# A minibinder against a bacterial CRM domain-containing protein

Target, a bacterial CRM domain-containing protein: MTSKERAELKTQAMKLDSIFQIGKASLTPAMVNAVKDALHARELIKVSVLKNCLDDPHEIAQVLAERTGSEVVQVIGKKIVLYKKNFELEEKRKRALKREKQNHHGVKNMKKSDKVQKSFSKPDKRSAAKGKKSKTDQGTAKYLWGDK

Starting minibinder, 68 residues: SLARLRRQIRIFLRSLAYSYRDMGYSLASARRDPGFRADMAIINRDIAQLPEGDQRAFRAWFRRLMAQ

The predicted pose of the binder on its target:
């Protein structure tokens, strides 16, 4: 990523709301997978690290980048901006550009009103860490995942 | 690198322990939860790539975290 690309991404990121909140539970494999899915859909996302998180936001950013194959655009305070180019979206943009050129050449704007925008469609992805089941139990140490 | 892998495992194990303890699970009850098992399966694959000394240390540490 060039410095120019990074600066452009930082500017775009200023308008983003965080879509993930990393609290005292920090980061799990399930949350990494959720971040990976969000990057695939949006390419550029913002993640907040809450004050009760025990891990350094820079460490969390590094782990996220490594496990999702993304790049860290910036870490400012408790905010992390991640970017991962999605080649499928790039190909779709190329096809749409071709159709626009063909429309300008022969048929103009017949489908303009058919365009539907789902910009609100950020899914309510709850962090997987909240899968609380009603039964709380004091188990014995013999069932530990651990050294055998 | 091993340093990178150790960092990731440390963060994942501590996170898993705090999550399940915060919800009131013991290690025994957590091991029966599908979410715990799924995450632990991924973490165990990472742990298996480490030297045996590291594997024992992480497992002992996780037991201690869950017992707090």
């Amino acid at each position: 990523m060039t410095s120019k690309e990074r600066a452009e991404l930082k500017t775009q990121a200023m308008k983003l709301d965080s879509i993930f909140q990393i609290g005292k539970a920090s980061l799990t494999p399930a949350m990494v997978n959720a971040v990976k899915d969000a990057l695939h859909a949006r390419e550029l996302i913002k993640v907040s690290v809450l004050k009760n998180c025990l891990d350094d936001p820079h460490e969390i950013a590094q782990v996220l980048a490594e496990r999702t194959g993304s790049e860290v655009v910036q870490v400012i305070g408790k905010k992390i901006v991640l970017y991962k180019k999605n080649f499928e979206l790039e190909e779709k943009r190329k096809r749409a550009l071709k159709r626009e050129k063909q429309n300008h050449h022969g048929v103009k704007n017949m489908k303009k009103s058919d365009k539907v925008q789902k910009s609100f469609s950020k899914p309510d992805k709850r962090s997987a860490a909240k899968g609380k089941k009603s039964k709380t139990d004091q188990g014995t140490a013999k069932y530990l995942w651990g050294d055998k | 690198s091993l340093a990178r892998l150790r960092r990731q495992i440390r963060i994942f194990l501590r996170s898993l322990a705090y999550s399940y303890r915060d919800m009131g699970y013991s290690l025994a009850s957590a091991r029966r939860d599908p979410g715990f098992r799924a995450d632990m399966a991924i973490i165990n694959r990472d742990i298996a790539q480490l030297p045996e000394g590291d594997q024992r240390a992480f497992r002992a540490w996780f037991r201690r975290l869950m017992a707090q």

## The site

In the starting design, binder helix 1 lay along the target helix carrying E59, V63, E66 and R67, and reached the target loops at K24 to T28 and L54 to D55. Binder helix 3 covered target P29 and A30, while helices 2 and 4 touched target W145.

Nothing was measured in a lab: structures were predicted, and each effect was called from the model's assessment of the interface. Each candidate made one or two swaps in the baseline, the best binder up to that point.

## Helix 3 and the target's P29 patch

The predicted outcome of A38K+I42V was a gain in binding. Both swaps sat in binder helix 3. Position 38 had no lasting target contact as either alanine or lysine, and the smaller valine at 42 rested against target P29 as isoleucine had. The pose shifted, but the contacts did not explain the gain, and neither swap could be credited alone. This candidate became the baseline.

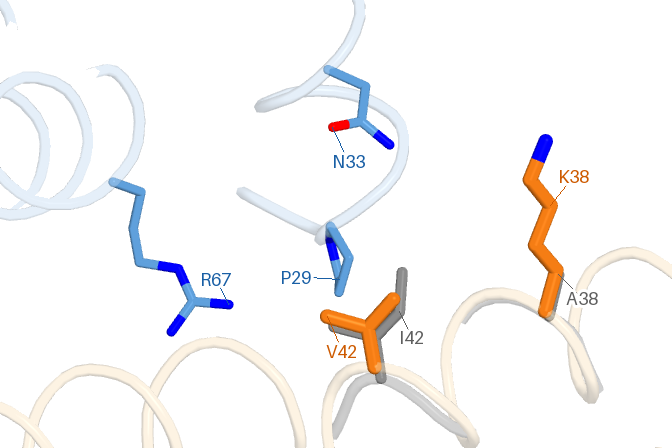
A38K+I42V near target P29, N33 and R67, with old side chains gray, new ones orange and target residues blue. Throughout, dashed lines are the polar contacts of just the one model drawn; the text counts only contacts that most of the models share.

There was reason to expect that F12D+V42F made binding weaker. In helix 1, binder F12 had nestled among target L27, T28, P29, V32, V63 and R67. The binder now took a different pose, in which D12 formed a salt bridge with target K10, and position 42 left target P29 to graze target H58. A small, charged side chain probably suited the largely nonpolar patch poorly, though the extra bulk at 42 may also have mattered. Neither swap was kept.

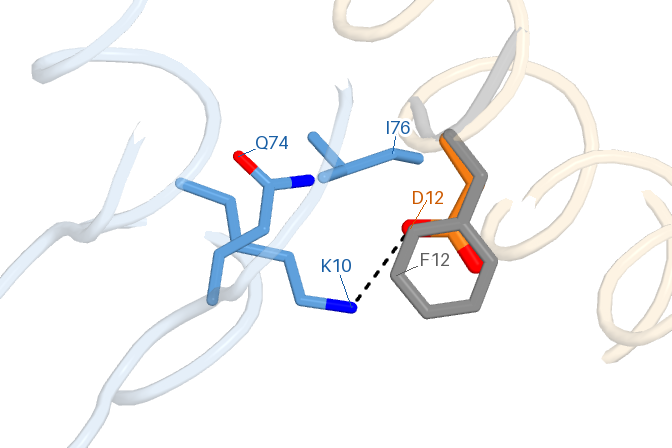
F12D with target K10, Q74 and I76, the old binder laid onto the new pose.

With R7K+D39Y in the binder, predicted affinity fell sharply. Binder R7 in helix 1 had formed a salt bridge with target E66, while D39 in helix 3 had leaned on target P29 and hydrogen-bonded to the backbone of target A30. The model could not place this candidate reliably. Since lysine kept the positive charge, the bulky tyrosine seemed the likelier cause, but the swaps were not separated. The baseline stood.

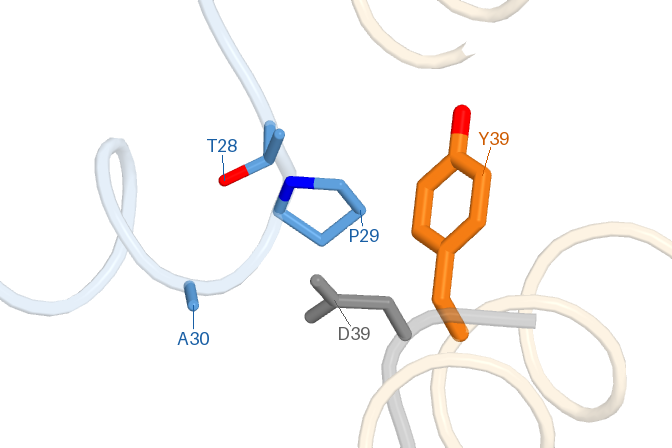
D39Y laid onto the baseline pose, with target T28, P29 and A30.

Basically, R14M+D39F pushed modelled binding far downward. Methionine could not reproduce the salt bridge from binder R14, in helix 1, to target D55, and phenylalanine offered no hydrogen-bond acceptor to the backbone of target A30. Either loss might have explained why no dependable pose emerged, and the pair was dropped.

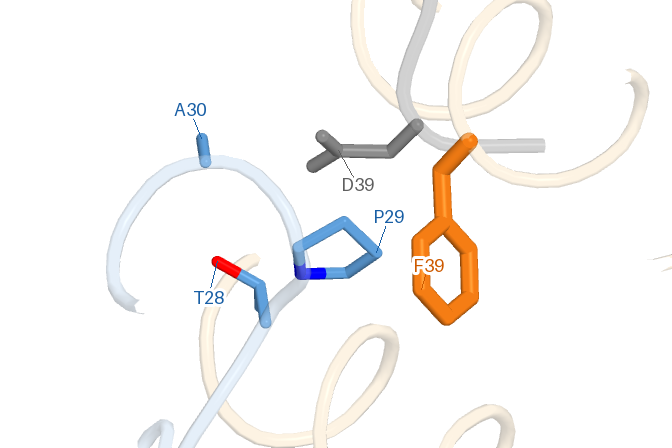
D39F beside target T28, P29 and A30, superimposed on the baseline pose.

The computed binding verdict on R14P+D39E was that it had greatly worsened, and the candidate was discarded. Proline removed the charge that paired with target D55, and it also tends to break helices. Glutamate kept the charge at binder position 39 but lengthened its reach, perhaps too much for the backbone of target A30. The pose was uncertain, and the two effects could not be told apart.

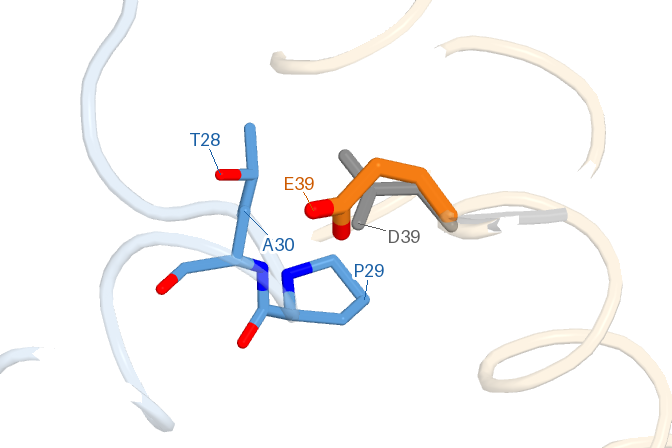
D39E placed on the baseline pose, alongside target T28, P29 and A30.

## Binder helices 4 and 3

According to the prediction, the M66F candidate bound far worse than the baseline, which stayed in place. Binder M66, in helix 4, had made no consistent contact with the target, yet with phenylalanine there the model found no convincing placement. The contacts offered no explanation.

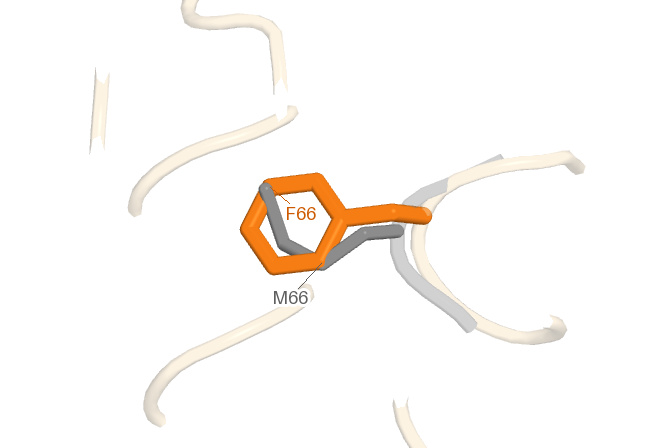
M66F laid onto the baseline pose, with no target residue close enough to draw.

The modelled outcome of D39L was a loss of binding. Leucine kept neither the contact with target P29 nor the hydrogen bond to target A30. As the pose shifted, binder F12 lost target L27 and T28, binder Q8 traded packing against target R67 for a backbone hydrogen bond, and binder I11 gained target E59 and V63. This single swap, which was not kept, suggested that aspartate helped hold the binder in register. A short carboxylate is well suited to the exposed backbone at the start of a helix, where target A30 sat.

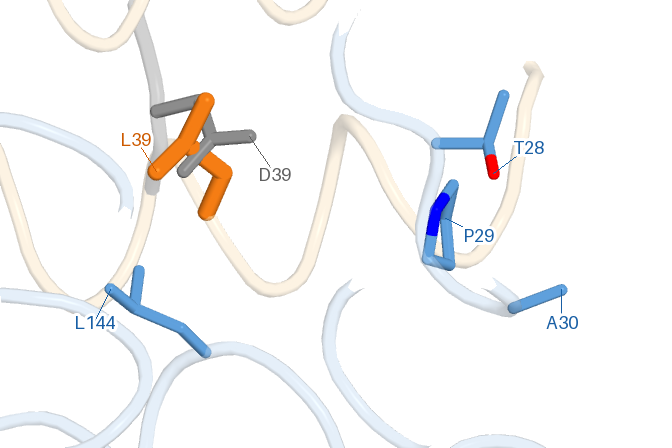
D39L with target T28, P29, A30 and L144.

## The polar side chains of helix 1

The model gave reason to expect much weaker binding from R7Y+S15N. Tyrosine gave up the salt bridge from binder position 7 to target E66. Binder S15 had hydrogen-bonded to the backbone of target A25 and L27, a close approach for which asparagine may have been too large. No trustworthy pose resulted, neither swap could be singled out, and both were set aside.

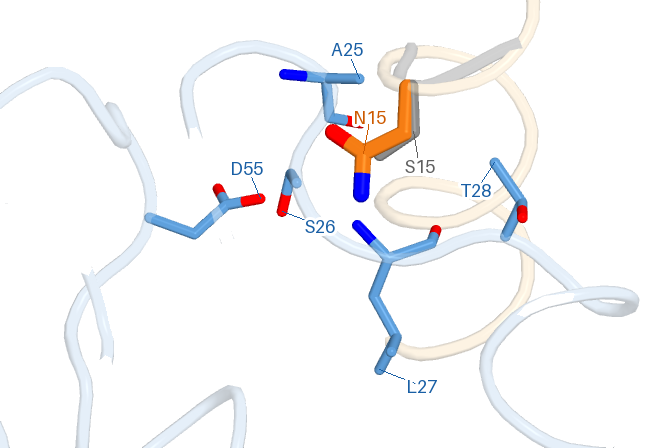
S15N overlaid on the baseline pose, with target A25, S26, L27, T28 and D55.

When the binder carried Y18Q+M23W, its expected affinity dropped steeply. Both positions lay late in helix 1, where Y18 had lain against target K24 and M23 had had no regular partner. The candidate's placement was unresolved. Losing an aromatic ring against the lysine's hydrocarbon stem was a plausible cause, as was adding a large tryptophan. The baseline was unchanged.

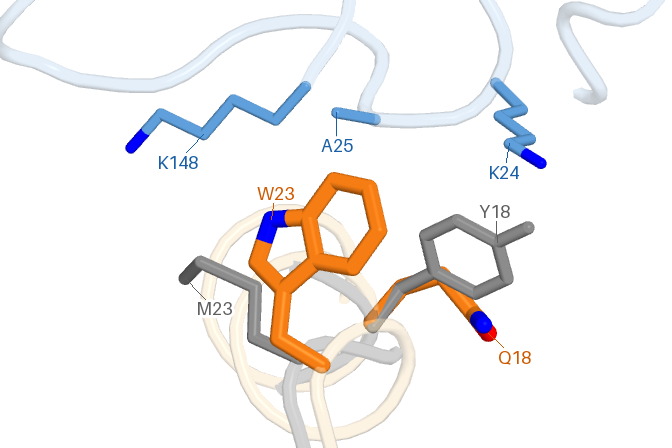
Y18Q+M23W laid onto the baseline pose, with target K24, A25 and K148.

Q8L pushed predicted binding a long way down. Binder Q8 had both packed against target V63 and R67 and hydrogen-bonded to target E66 and R67. Leucine was similar in size but had no polar group, and it left the model without a reliable pose. The amide's hydrogen bonds therefore seemed important, and glutamine stayed.

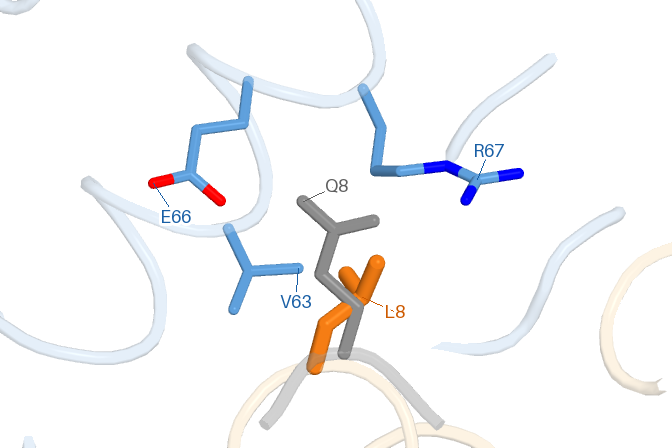
Q8L with target V63, E66 and R67.

For Y18E, the predicted verdict was much worsened binding. The tyrosine's contact with target K24 disappeared, and the binder adopted another pose in which E18 had no stable partner. Although glutamate could in principle have paired with that lysine, the result suggested that the ring's packing surface mattered more than an opposite charge. The swap was rejected.

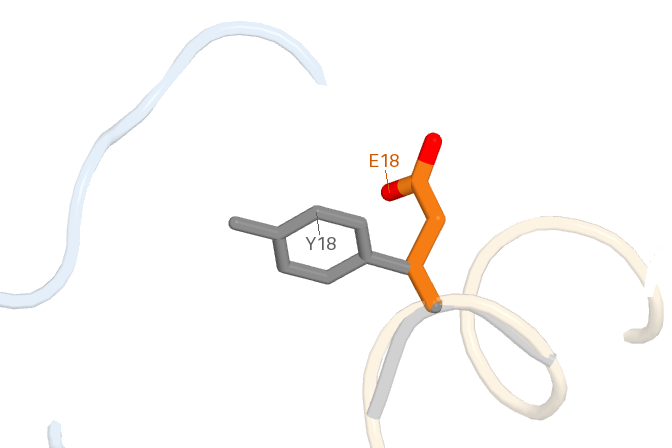
Y18E, with the old binder laid onto the new pose and no target residue near enough to draw.

In the prediction, the S15W candidate bound far more weakly than the baseline and was not carried forward. A small hydroxyl that had reached the backbone of target A25 and L27 gave way to the largest side chain, and no clear pose remained. Tryptophan probably crowded the loop as well as removing those hydrogen bonds.

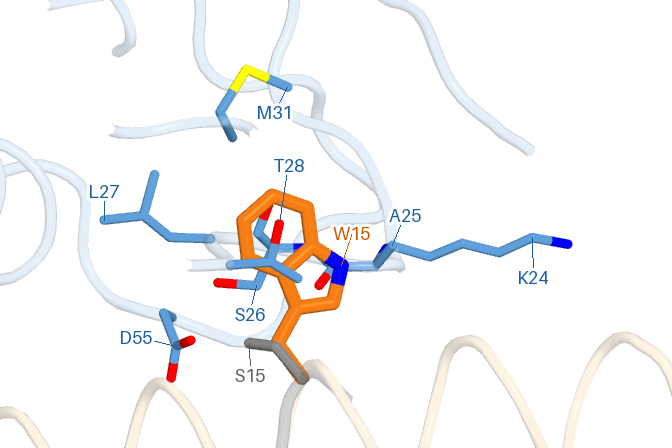
S15W on the baseline pose, with target K24, A25, S26, L27, T28, M31 and D55.

## Helix 1 and the target's A25 loop

The computed outcome of S19A+M66F was a gain in binding. Binder position 19, in helix 1, only brushed target A25 before and after, and position 66 still had no persistent contact. The pose shifted, however: binder R10 gained a salt bridge with target D55, and binder I11 settled against target L27 and D55. Because M66F alone had fared far worse on the same baseline, S19A appeared to make the difference, though whether it would have helped without F66 was unknown. Both swaps entered the baseline.

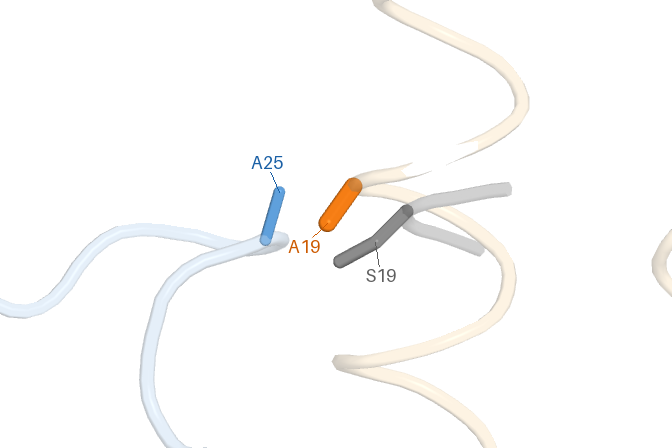
S19A beside target A25.

There was reason to expect that Y18N made binding much weaker. In the updated baseline, binder Y18 lay across target K24, A25 and L54, whereas the asparagine candidate could not be placed with confidence. As with glutamine and glutamate, a smaller polar side chain apparently could not stand in for the broad ring. Tyrosine was retained.

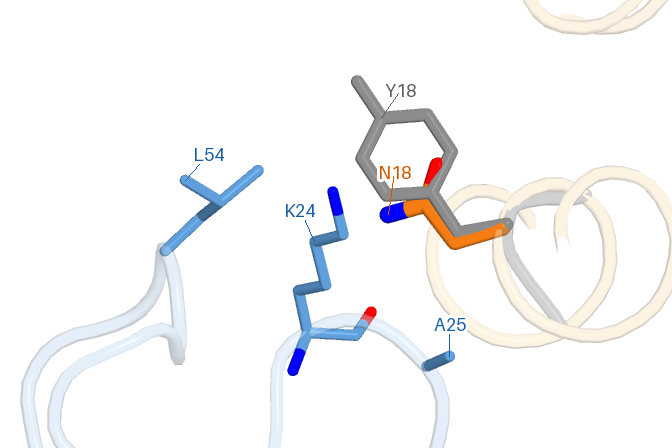
Y18N superimposed on the baseline pose, with target K24, A25 and L54.

With R4P+F12A, the binder's modelled affinity fell heavily. Position 4, early in helix 1, lost its salt bridge with target E66 and found no replacement. In a different pose, binder A12 merely grazed target I76, leaving the patch around target L27 and V32. The loss of nonpolar bulk echoed F12D, but here too a second swap could have contributed. The baseline held.

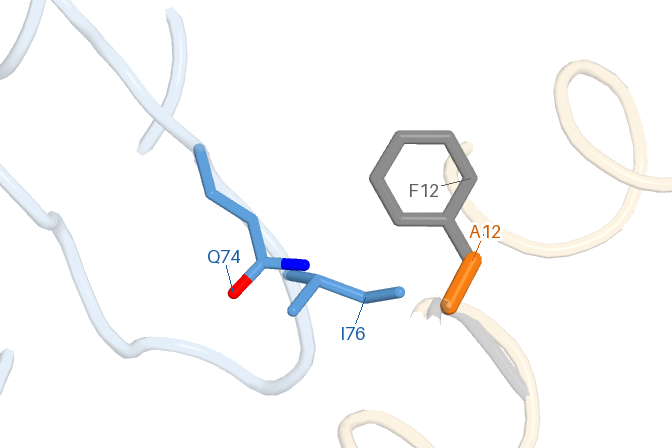
F12A with target Q74 and I76, the old binder laid onto the new pose.

Basically, A19H pushed predicted binding far upward. Where alanine had only skimmed target A25, histidine packed against it. The pose shifted, bringing binder S15 against target A25 too, while binder F12 lost target V63. The ring probably bridged a gap to the loop that serine and alanine were too short to fill. This swap was kept.

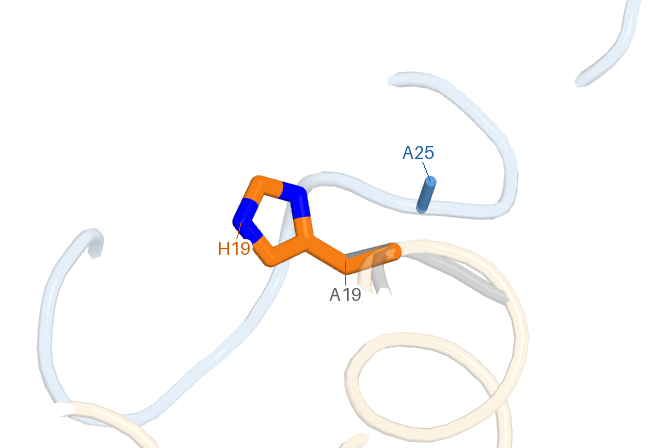
A19H with target A25, the old binder laid onto the new pose.

## The whole interface

The best design carried S19H+A38K+I42V+M66F, with position 19 reached by way of alanine. It was predicted to bind far better than the start, and its interface was modelled with confidence.

Final sequence: SLARLRRQIRIFLRSLAYHYRDMGYSLASARRDPGFRKDMAVINRDIAQLPEGDQRAFRAWFRRLFAQ

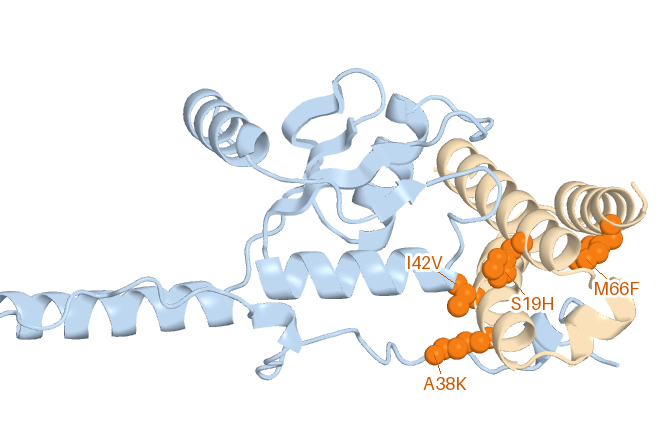
The final complex, with the target pale blue, the binder pale orange and side chains that differ from the start as orange spheres.

The predictions favored an interface carried by binder helix 1. Along the target's K24 to T28 loop, they preferred a small hydrogen-bonding serine at 15, an aromatic tyrosine at 18, and histidine over alanine at 19. Glutamine at 8 suited target E66 and R67. The best design also kept nonpolar I11 and F12 against target L27, and arginines at 4, 7, 10 and 14 facing the acidic target residues D55, E59 and E66, although none of those binder positions was tested alone.

In helix 3, the predictions favored aspartate at 39 against the backbone of target A30. Beside it, the best design had aliphatic side chains at 42 and 43 on target P29, and D46 paired with target R67. The changes to avoid, by these predictions, were a nonpolar side chain at binder position 8 or 39, bulk at 15, loss of the ring at 18 and probably at 12, and, less certainly, proline in helix 1.